Nanobody changes against a Liebevirus RNA binding protein

The target, an RNA binding protein from Liebevirus or possibly one domain of it: MTPAEALADAATTGSTATVIWSPDAPFPVAPRTGTIESLPGVPGGYLVRDLTRGTTFAFDAYDIADVIFE

The starting binder, a nanobody of 124 residues: QVQLVESGGGLVQPGGSLRLSCAASGFTSKQLLKGWFRQDPGKEREFVAALLEWLPDPAYADSVKGRFTISRDNAKNTLYLQMNNPKPEDTAVYYCARAKFVDLGDPVKYVDYWGQGTQVTVSS

Predicted structure:
Amino acid sequence: MTPAEALADAATTGSTATVIWSPDAPFPVAPRTGTIESLPGVPGGYLVRDLTRGTTFAFDAYDIADVIFE
Amino acid sequence: QVQLVESGGGLVQPGGSLRLSCAASGFTSKQLLKGWFRQDPGKEREFVAALLEWLPDPAYADSVKGRFTISRDNAKNTLYLQMNNPKPEDTAVYYCARAKFVDLGDPVKYVDYWGQGTQVTVSS
């Protein structure tokens, strides 16, 4: 399963996942863990949401290296 | 190489208006945030307004709501900030910005691209 396919699967199932960012990211970006949602009207765009902490991080599937299911 | 070029800054009287423009070129990847930030000397850049690509309504800092309006012209790849009823505290260097990653709790943190800035001075 590619990272993009894993994101789409997590968004469909509502599974909690950890997103690992591409090494090409321009900043040190910490992995984010939470529920995954697709961005309406933005193909390939996603959010990762930790509802416990209230943090939300928007990104494009092109910019990830891995998705780890917990 | 990507470029963001601001224009339209200058001196404005309180109660007047000013429109800033930001022409973008060379972008080949998706940008989820397109926005305006501002900075006083010796302070950190602060959020002013943004278009978030997945949301229909723009986001505004509380200090500018009802006075400033962000908009865009996709054909010209240009972002605008209409500044109505400016106040002396709006005096700053205004930067346009784009980001591939957006932390909704801290939008400035992951801005990838900045313009060189345009000075706005609101006379007292």
């Amino acid at each position: 399963m590619t990272p993009a396919e894993a994101l789409a699967d997590a968004a469909t199932t509502g599974s909690t996942a950890t997103v690992i960012w591409s090494p090409d990211a321009p900043f040190p970006v910490a992995p984010r863990t939470g529920t995954i949602e697709s961005l309406p009207g933005v193909p390939g765009g996603y959010l990762v949401r930790d509802l416990t902490r209230g943090t939300t991080f928007a990104f494009d599937a092109y910019d990830i290296a891995d998705v780890i299911f917990e | 190489q990507v470029q963001l070029v601001e224009s339209g800054g200058g001196l404005v009287q309180p109660g007047g208006s000013l429109r800033l423009s930001c022409a973008a070129s060379g972008f080949t990847s998706k940008q989820l945030l397109k926005g305006w930030f501002r900075q006083d000397p010796g302070k950190e850049r602060e959020f002013v307004a943004a278009l978030l690509e997945w949301l229909p309504d723009p986001a505004y800092a509380d200090s500018v709501k009802g006075r400033f309006t962000i908009s865009r012209d996709n054909a010209k790849n240009t972002l605008y900030l209409q500044m109505n009823n400016p106040k002396p505290e709006d005096t700053a260097v205004y930067y346009c910005a784009r980001a591939k990653f957006v932390d909704l709790g801290d939008p400035v943190k992951y801005v990838d691209y900045w313009g060189q800035g345009t000075q706005v001075t609101v006379s007292s």

Residues are numbered sequentially along each chain, not by an antibody scheme. The site on the target includes strand residues T55 to D60, W21 and R32, loops around P26 to V29 and L39 to V42, and helical D63. The binder's CDR3 lies along the strand and against the P26 loop, while L32 in its CDR1 and W54 in its CDR2 meet target L39 and A58.

Every structure and outcome here is a computed view of the interface, not a laboratory measurement. Each trial changes the reference, meaning the best design so far, and is compared with it.

1. How does K100R compare with the starting binder? It probably outperforms it. Binder K100, in CDR3, forms a salt bridge with target D63. Arginine keeps that bridge and also rests against target P26, so its longer reach and flat, charged tip may let it serve both neighbours. K100R enters the reference.

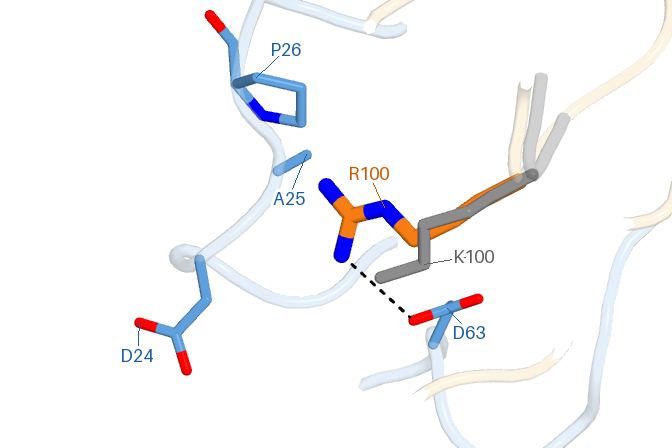
K100R beside target D24, A25, P26 and D63, with the old side chain gray, the new one orange and the target's residues blue. Only one of the repeated predictions is pictured each time, with dashes for its possible hydrogen bonds; the text counts only contacts that most of the models share.

2. Does D106N disrupt association with the target? No, predicted association is about the same. Neither the acid nor the amide at this CDR3 position makes lasting contact with the target, which may be why the charge matters little. Binder D112 loses touch with target F27 at no evident cost. The reference stays.

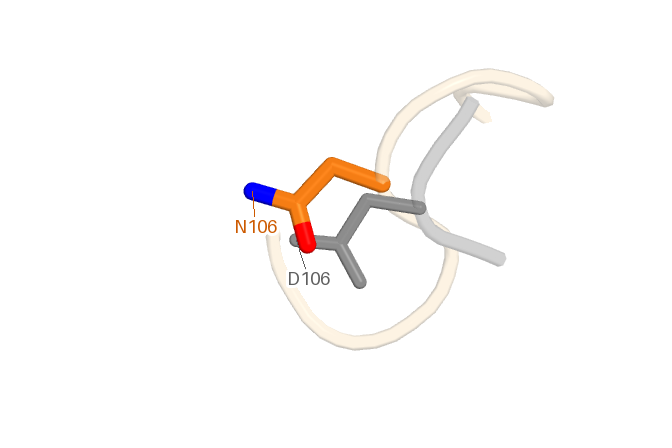
D106N, with no target residue close enough to be drawn.

3. What do D103G+Y110F do to binding? They are predicted to impair it severely. In CDR3, D103 lies against target F57, while Y110 covers target F27, V29 and F57 and hydrogen bonds to target R32. The changed binder cannot be placed reliably, so its contacts are unknown. Glycine may loosen the loop, and phenylalanine lacks tyrosine's hydroxyl, but their effects cannot be separated. Both are dropped.

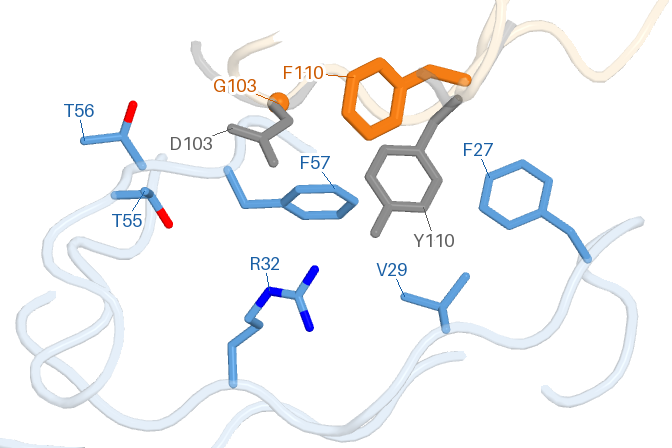
D103G+Y110F near target F27, V29, R32, T55, T56 and F57.

4. Is complex formation favoured or disfavoured by D103V+D112L? It is strongly disfavoured in the prediction. The two CDR3 aspartates touch nonpolar target residues, D103 at F57 and D112 at P26 and F27, yet with hydrophobic replacements no trustworthy arrangement emerges. A nonpolar neighbour does not necessarily call for a nonpolar side chain. Either change could be responsible, and neither is kept.

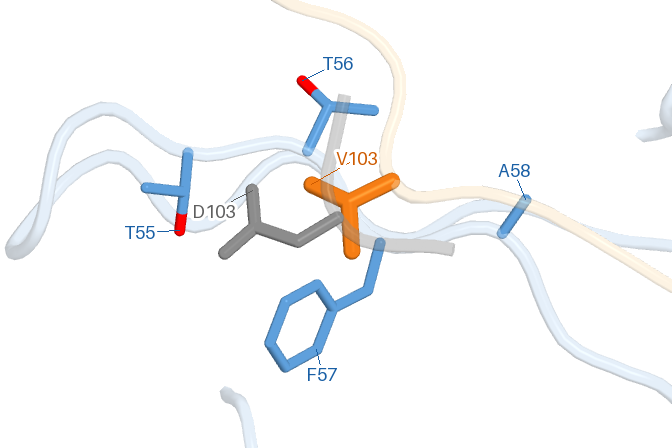
D103V near target T55, T56, F57 and A58.

5. How does L32I fare against the reference? It probably underperforms. Binder L32, in CDR1, fits against target L39, A58 and F59, whereas isoleucine reaches only A58. Branching closer to the backbone seems to suit this patch poorly. Binder D103 gains a salt bridge with target R32, but binder K30 and F101 lose touch with target D60 and F27, respectively. Leucine stays.

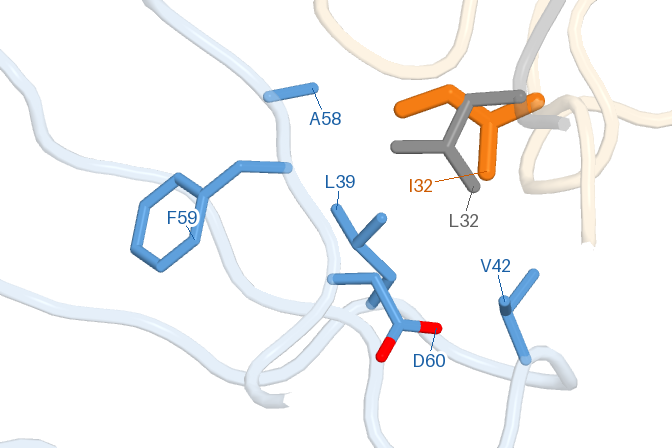
L32I among target L39, V42, A58, F59 and D60.

6. Do S29L+F101L disrupt association? No, they are predicted to promote it. In CDR1, S29 has no stable partner, and leucine only grazes target Y62. In CDR3, F101 touches target W21, A25, F27, F57, F59 and D63, while leucine settles against P26, F57 and F59. The smaller side chain may fit more comfortably despite touching less, though the credit belongs to the pair. Both changes join the reference.

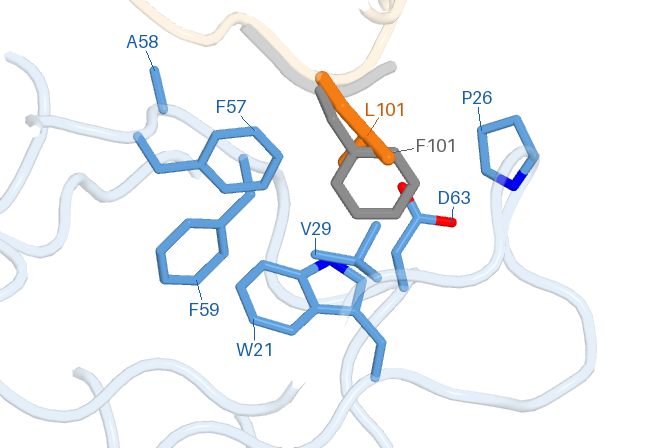
F101L among target W21, P26, V29, F57, F59 and D63.

7. What is the effect of E53R+A99G on binding? Essentially none is predicted. Binder position 53, in CDR2, leans on target V42 as either glutamate or arginine, and a nonpolar valine would be expected to care little about the sign of the charge. Position 99, in CDR3, stays clear of the target before and after. The reference is unchanged.

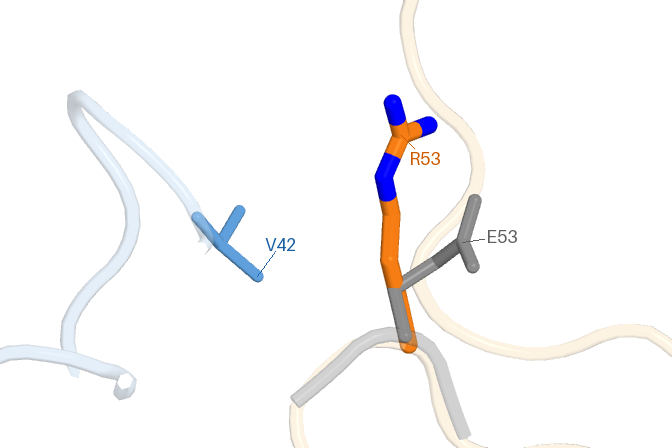
E53R beside target V42.

8. Do L29N+E53S favour or disfavour the complex? Neither, as its modelled formation is about the same. Asparagine gives up binder L29's faint contact with target Y62, and serine at 53 only brushes target V42. Both contacts look peripheral, which hints that position 101 mattered more than position 29 in trial 6. Neither change is adopted.

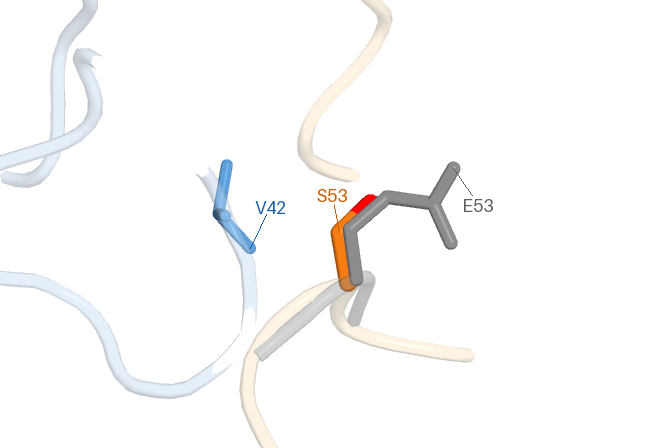
E53S beside target V42.

9. How do K34M+L101F compare with the reference? They probably underperform it by a wide margin. Binder position 34, in CDR1, has no steady partner on the target either way. Phenylalanine at 101 spreads over target W21, A25, F27, V29, F59 and D63 but gives up P26 and F57. A poorer fit for the ring would agree with trial 6, although K34M could also act indirectly through the nanobody's own structure. Both are discarded.

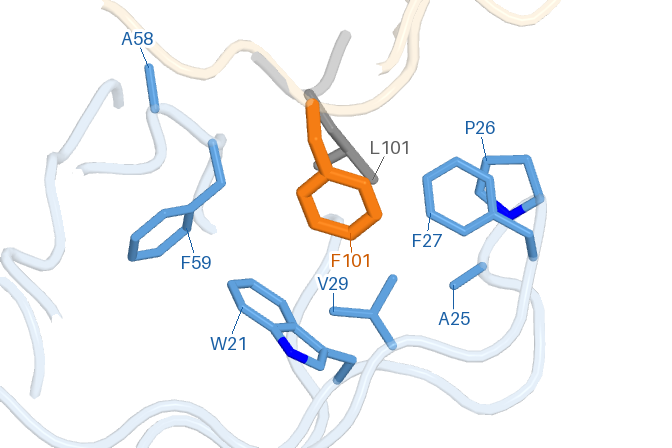
L101F among target W21, A25, P26, F27, V29 and F59.

10. Is association disrupted by L101M+D112E? No, it is expected to improve. Methionine retains leucine's contacts with target P26, F57 and F59 and extends to D63. Glutamate at 112 keeps the negative charge and the contacts with target P26 and F27. Longer, more flexible side chains may settle better here, but neither change is tested alone. Both are carried into the reference.

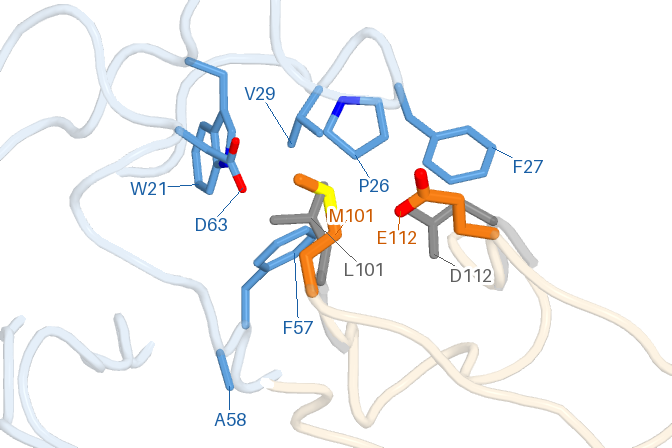
L101M+D112E near target W21, P26, F27, V29, F57 and D63.

11. What do G105N+Y110P mean for binding? They are predicted to impair it. Binder G105, in CDR3, skims target T55 and T56, while asparagine rests on T55 and hydrogen bonds to the backbone of target G54 and T56. Proline at 110, however, keeps only target F27, losing V29, F57 and the hydrogen bond to R32. That loss plausibly outweighs the new bonds, including one from binder R100 to the backbone of target D24. The reference stands.

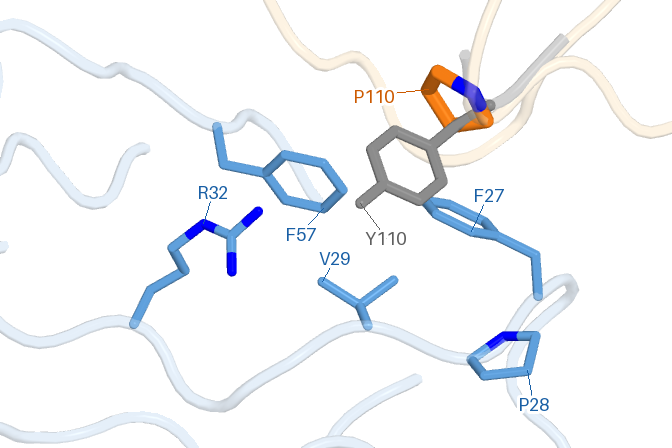
Y110P near target F27, P28, V29, R32 and F57.

12. Is complex formation helped or hindered by L32D+M101F? It is greatly hindered in the prediction, which finds no dependable placement for the binder. Aspartate puts a charge where binder L32 meets nonpolar target L39, A58 and F59, and phenylalanine restores a rigid ring where M101 meets target P26, F57, F59 and D63. Burying a charge is usually costly, but either change could contribute. Neither is retained.

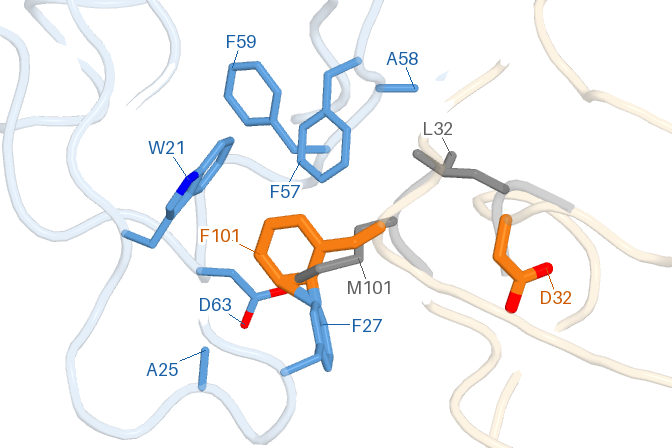
L32D+M101F near target W21, A25, F27, F57, A58, F59 and D63.

13. How does L104Y measure up to the reference? It probably matches it. Both side chains at this CDR3 position lie against target T56, and both variants pair with that residue through a backbone hydrogen bond. Such a bond needs no particular side chain, which may explain the tolerance. Binder M101 loses contact with target F59 without an apparent penalty. L104 remains.

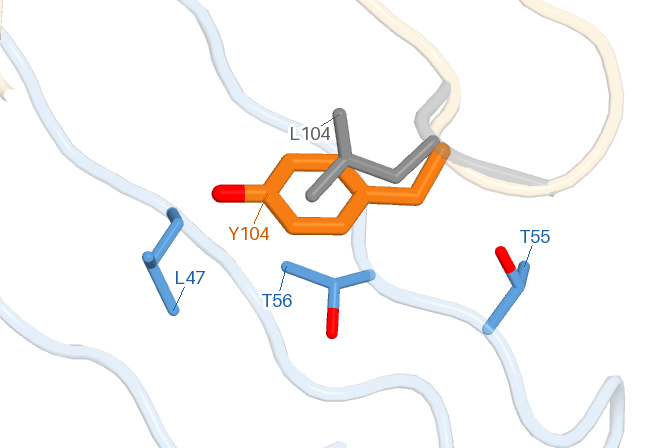
L104Y near target L47, T55 and T56.

14. Do E53Q+Y110D disrupt association? Yes, severely, according to the prediction. Glutamine at 53 sits more closely against target V42. Aspartate at 110 keeps only target F27, losing V29, F57 and the hydrogen bond to R32, and makes no salt bridge with that arginine despite its charge. Given the earlier tolerance at binder position 53, the missing tyrosine is the likelier cause. The pair is set aside.

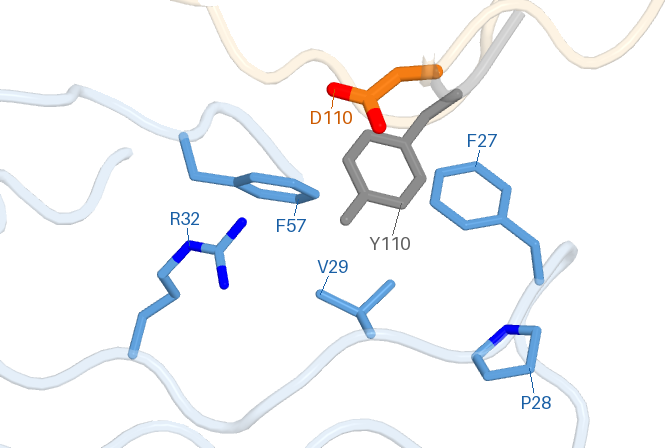
Y110D near target F27, P28, V29, R32 and F57.

15. And Y110D+E112D, what do they do to binding? A large loss is predicted. Aspartate at 110 again touches only target F27, and the shorter acid at 112 holds target P26 but lets go of F27. Binder M101 picks up target W21 and F27, apparently without making up the difference. Earlier references carried D112, so suspicion falls mainly on the change shared with trial 14. The reference is kept.

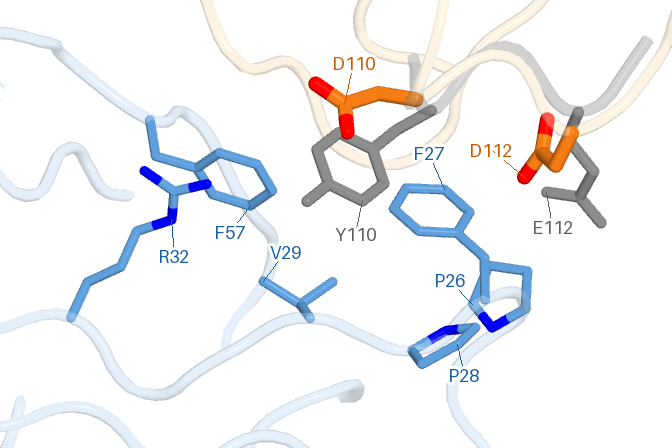
Y110D+E112D near target P26, F27, P28, V29, R32 and F57.

16. Is the complex favoured or disfavoured by K30E? Neither, since the predicted outcome hardly moves. Binder K30, in CDR1, rests on target V42, which glutamate only just reaches, and binder M101 trades target F59 for F27. The salt bridge from K30 to target D60 in the starting design is already absent from the reference, which may be why reversing the charge costs so little. K30 stays.

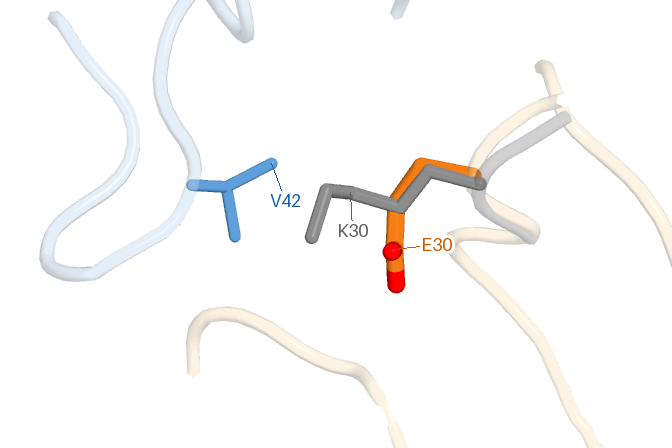
K30E beside target V42.

17. How does R100V compare with the reference? It probably falls far short. Valine still touches target D63 but cannot form a salt bridge, and the contact with P26 goes. The binder shifts, parting its W54 from target P40 and its M101 from F59, and breaking the hydrogen bond from its Y110 to target R32. This lone change suggests that a long, positive side chain at 100 anchors the wider interface. Arginine is retained.

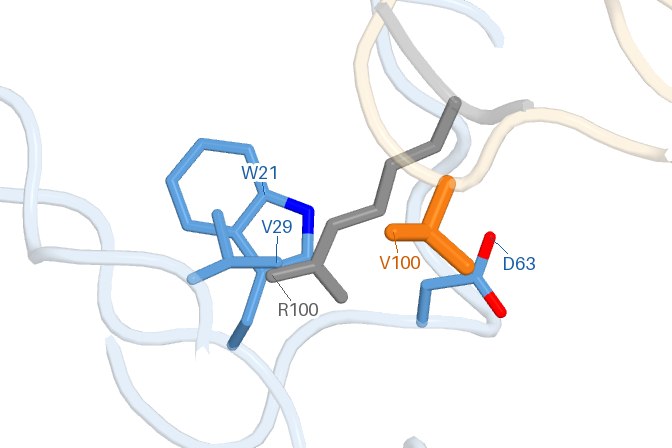
R100V near target W21, V29 and D63, with the old binder laid onto the new pose.

18. Do V102W+D103L disrupt association? Yes, it is predicted to weaken. In CDR3, tryptophan preserves V102's backbone hydrogen bond with target A58 and adds side-chain contact there. Leucine at 103 lies against target T55 and F57 but gives up aspartate's salt bridge with target R32, and binder Y110 loses its bond to that arginine too. Leaving R32 without these partners may outweigh the added packing, though the bulky tryptophan could share the blame. Neither change is kept.

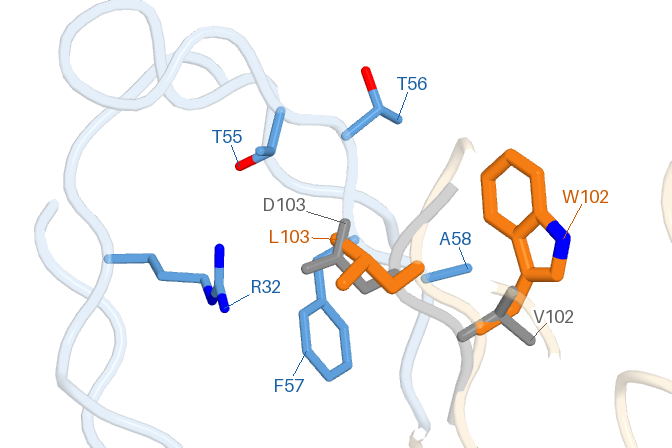
V102W+D103L near target R32, T55, T56, F57 and A58.

The best design overall comes from trial 10 and differs from the start by S29L+K100R+F101M+D112E. It is predicted to bind far better than the starting nanobody, and its interface is modelled with confidence.

Its sequence: QVQLVESGGGLVQPGGSLRLSCAASGFTLKQLLKGWFRQDPGKEREFVAALLEWLPDPAYADSVKGRFTISRDNAKNTLYLQMNNPKPEDTAVYYCARARMVDLGDPVKYVEYWGQGTQVTVSS

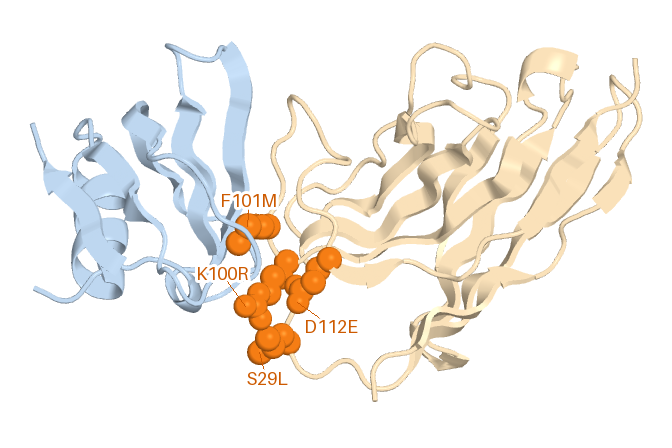
The final complex, with the target pale blue, the binder pale orange and the side chains that differ from the start shown as orange spheres.

For this target, the predictions favour an interface carried mainly by CDR3. Binder position 100 does best with arginine, which bridges to target D63 and rests on P26. Position 101 appears to prefer a flexible, nonaromatic hydrophobe such as methionine or leucine against target P26, F57 and F59. Positions 102 and 104 pair through their backbones with target A58 and T56. Aspartate at 103 and tyrosine at 110 share target R32 and F57, with the tyrosine also covering F27 and V29, and glutamate suits position 112 beside target P26 and F27. The evidence for 101, 103, 110 and 112 comes from paired changes and is less direct.

Outside CDR3, the predictions favour leucine at binder position 32 against target L39, A58 and F59. Binder W54 adjoins that patch but is never varied. Positions 29, 30, 53, 99, 104 and 106 tolerate the replacements tried. The predictions argue against a short, uncharged residue at 100, isoleucine or an acid at 32, a return to phenylalanine at 101, and giving up D103 or Y110, even in exchange for new contacts nearby.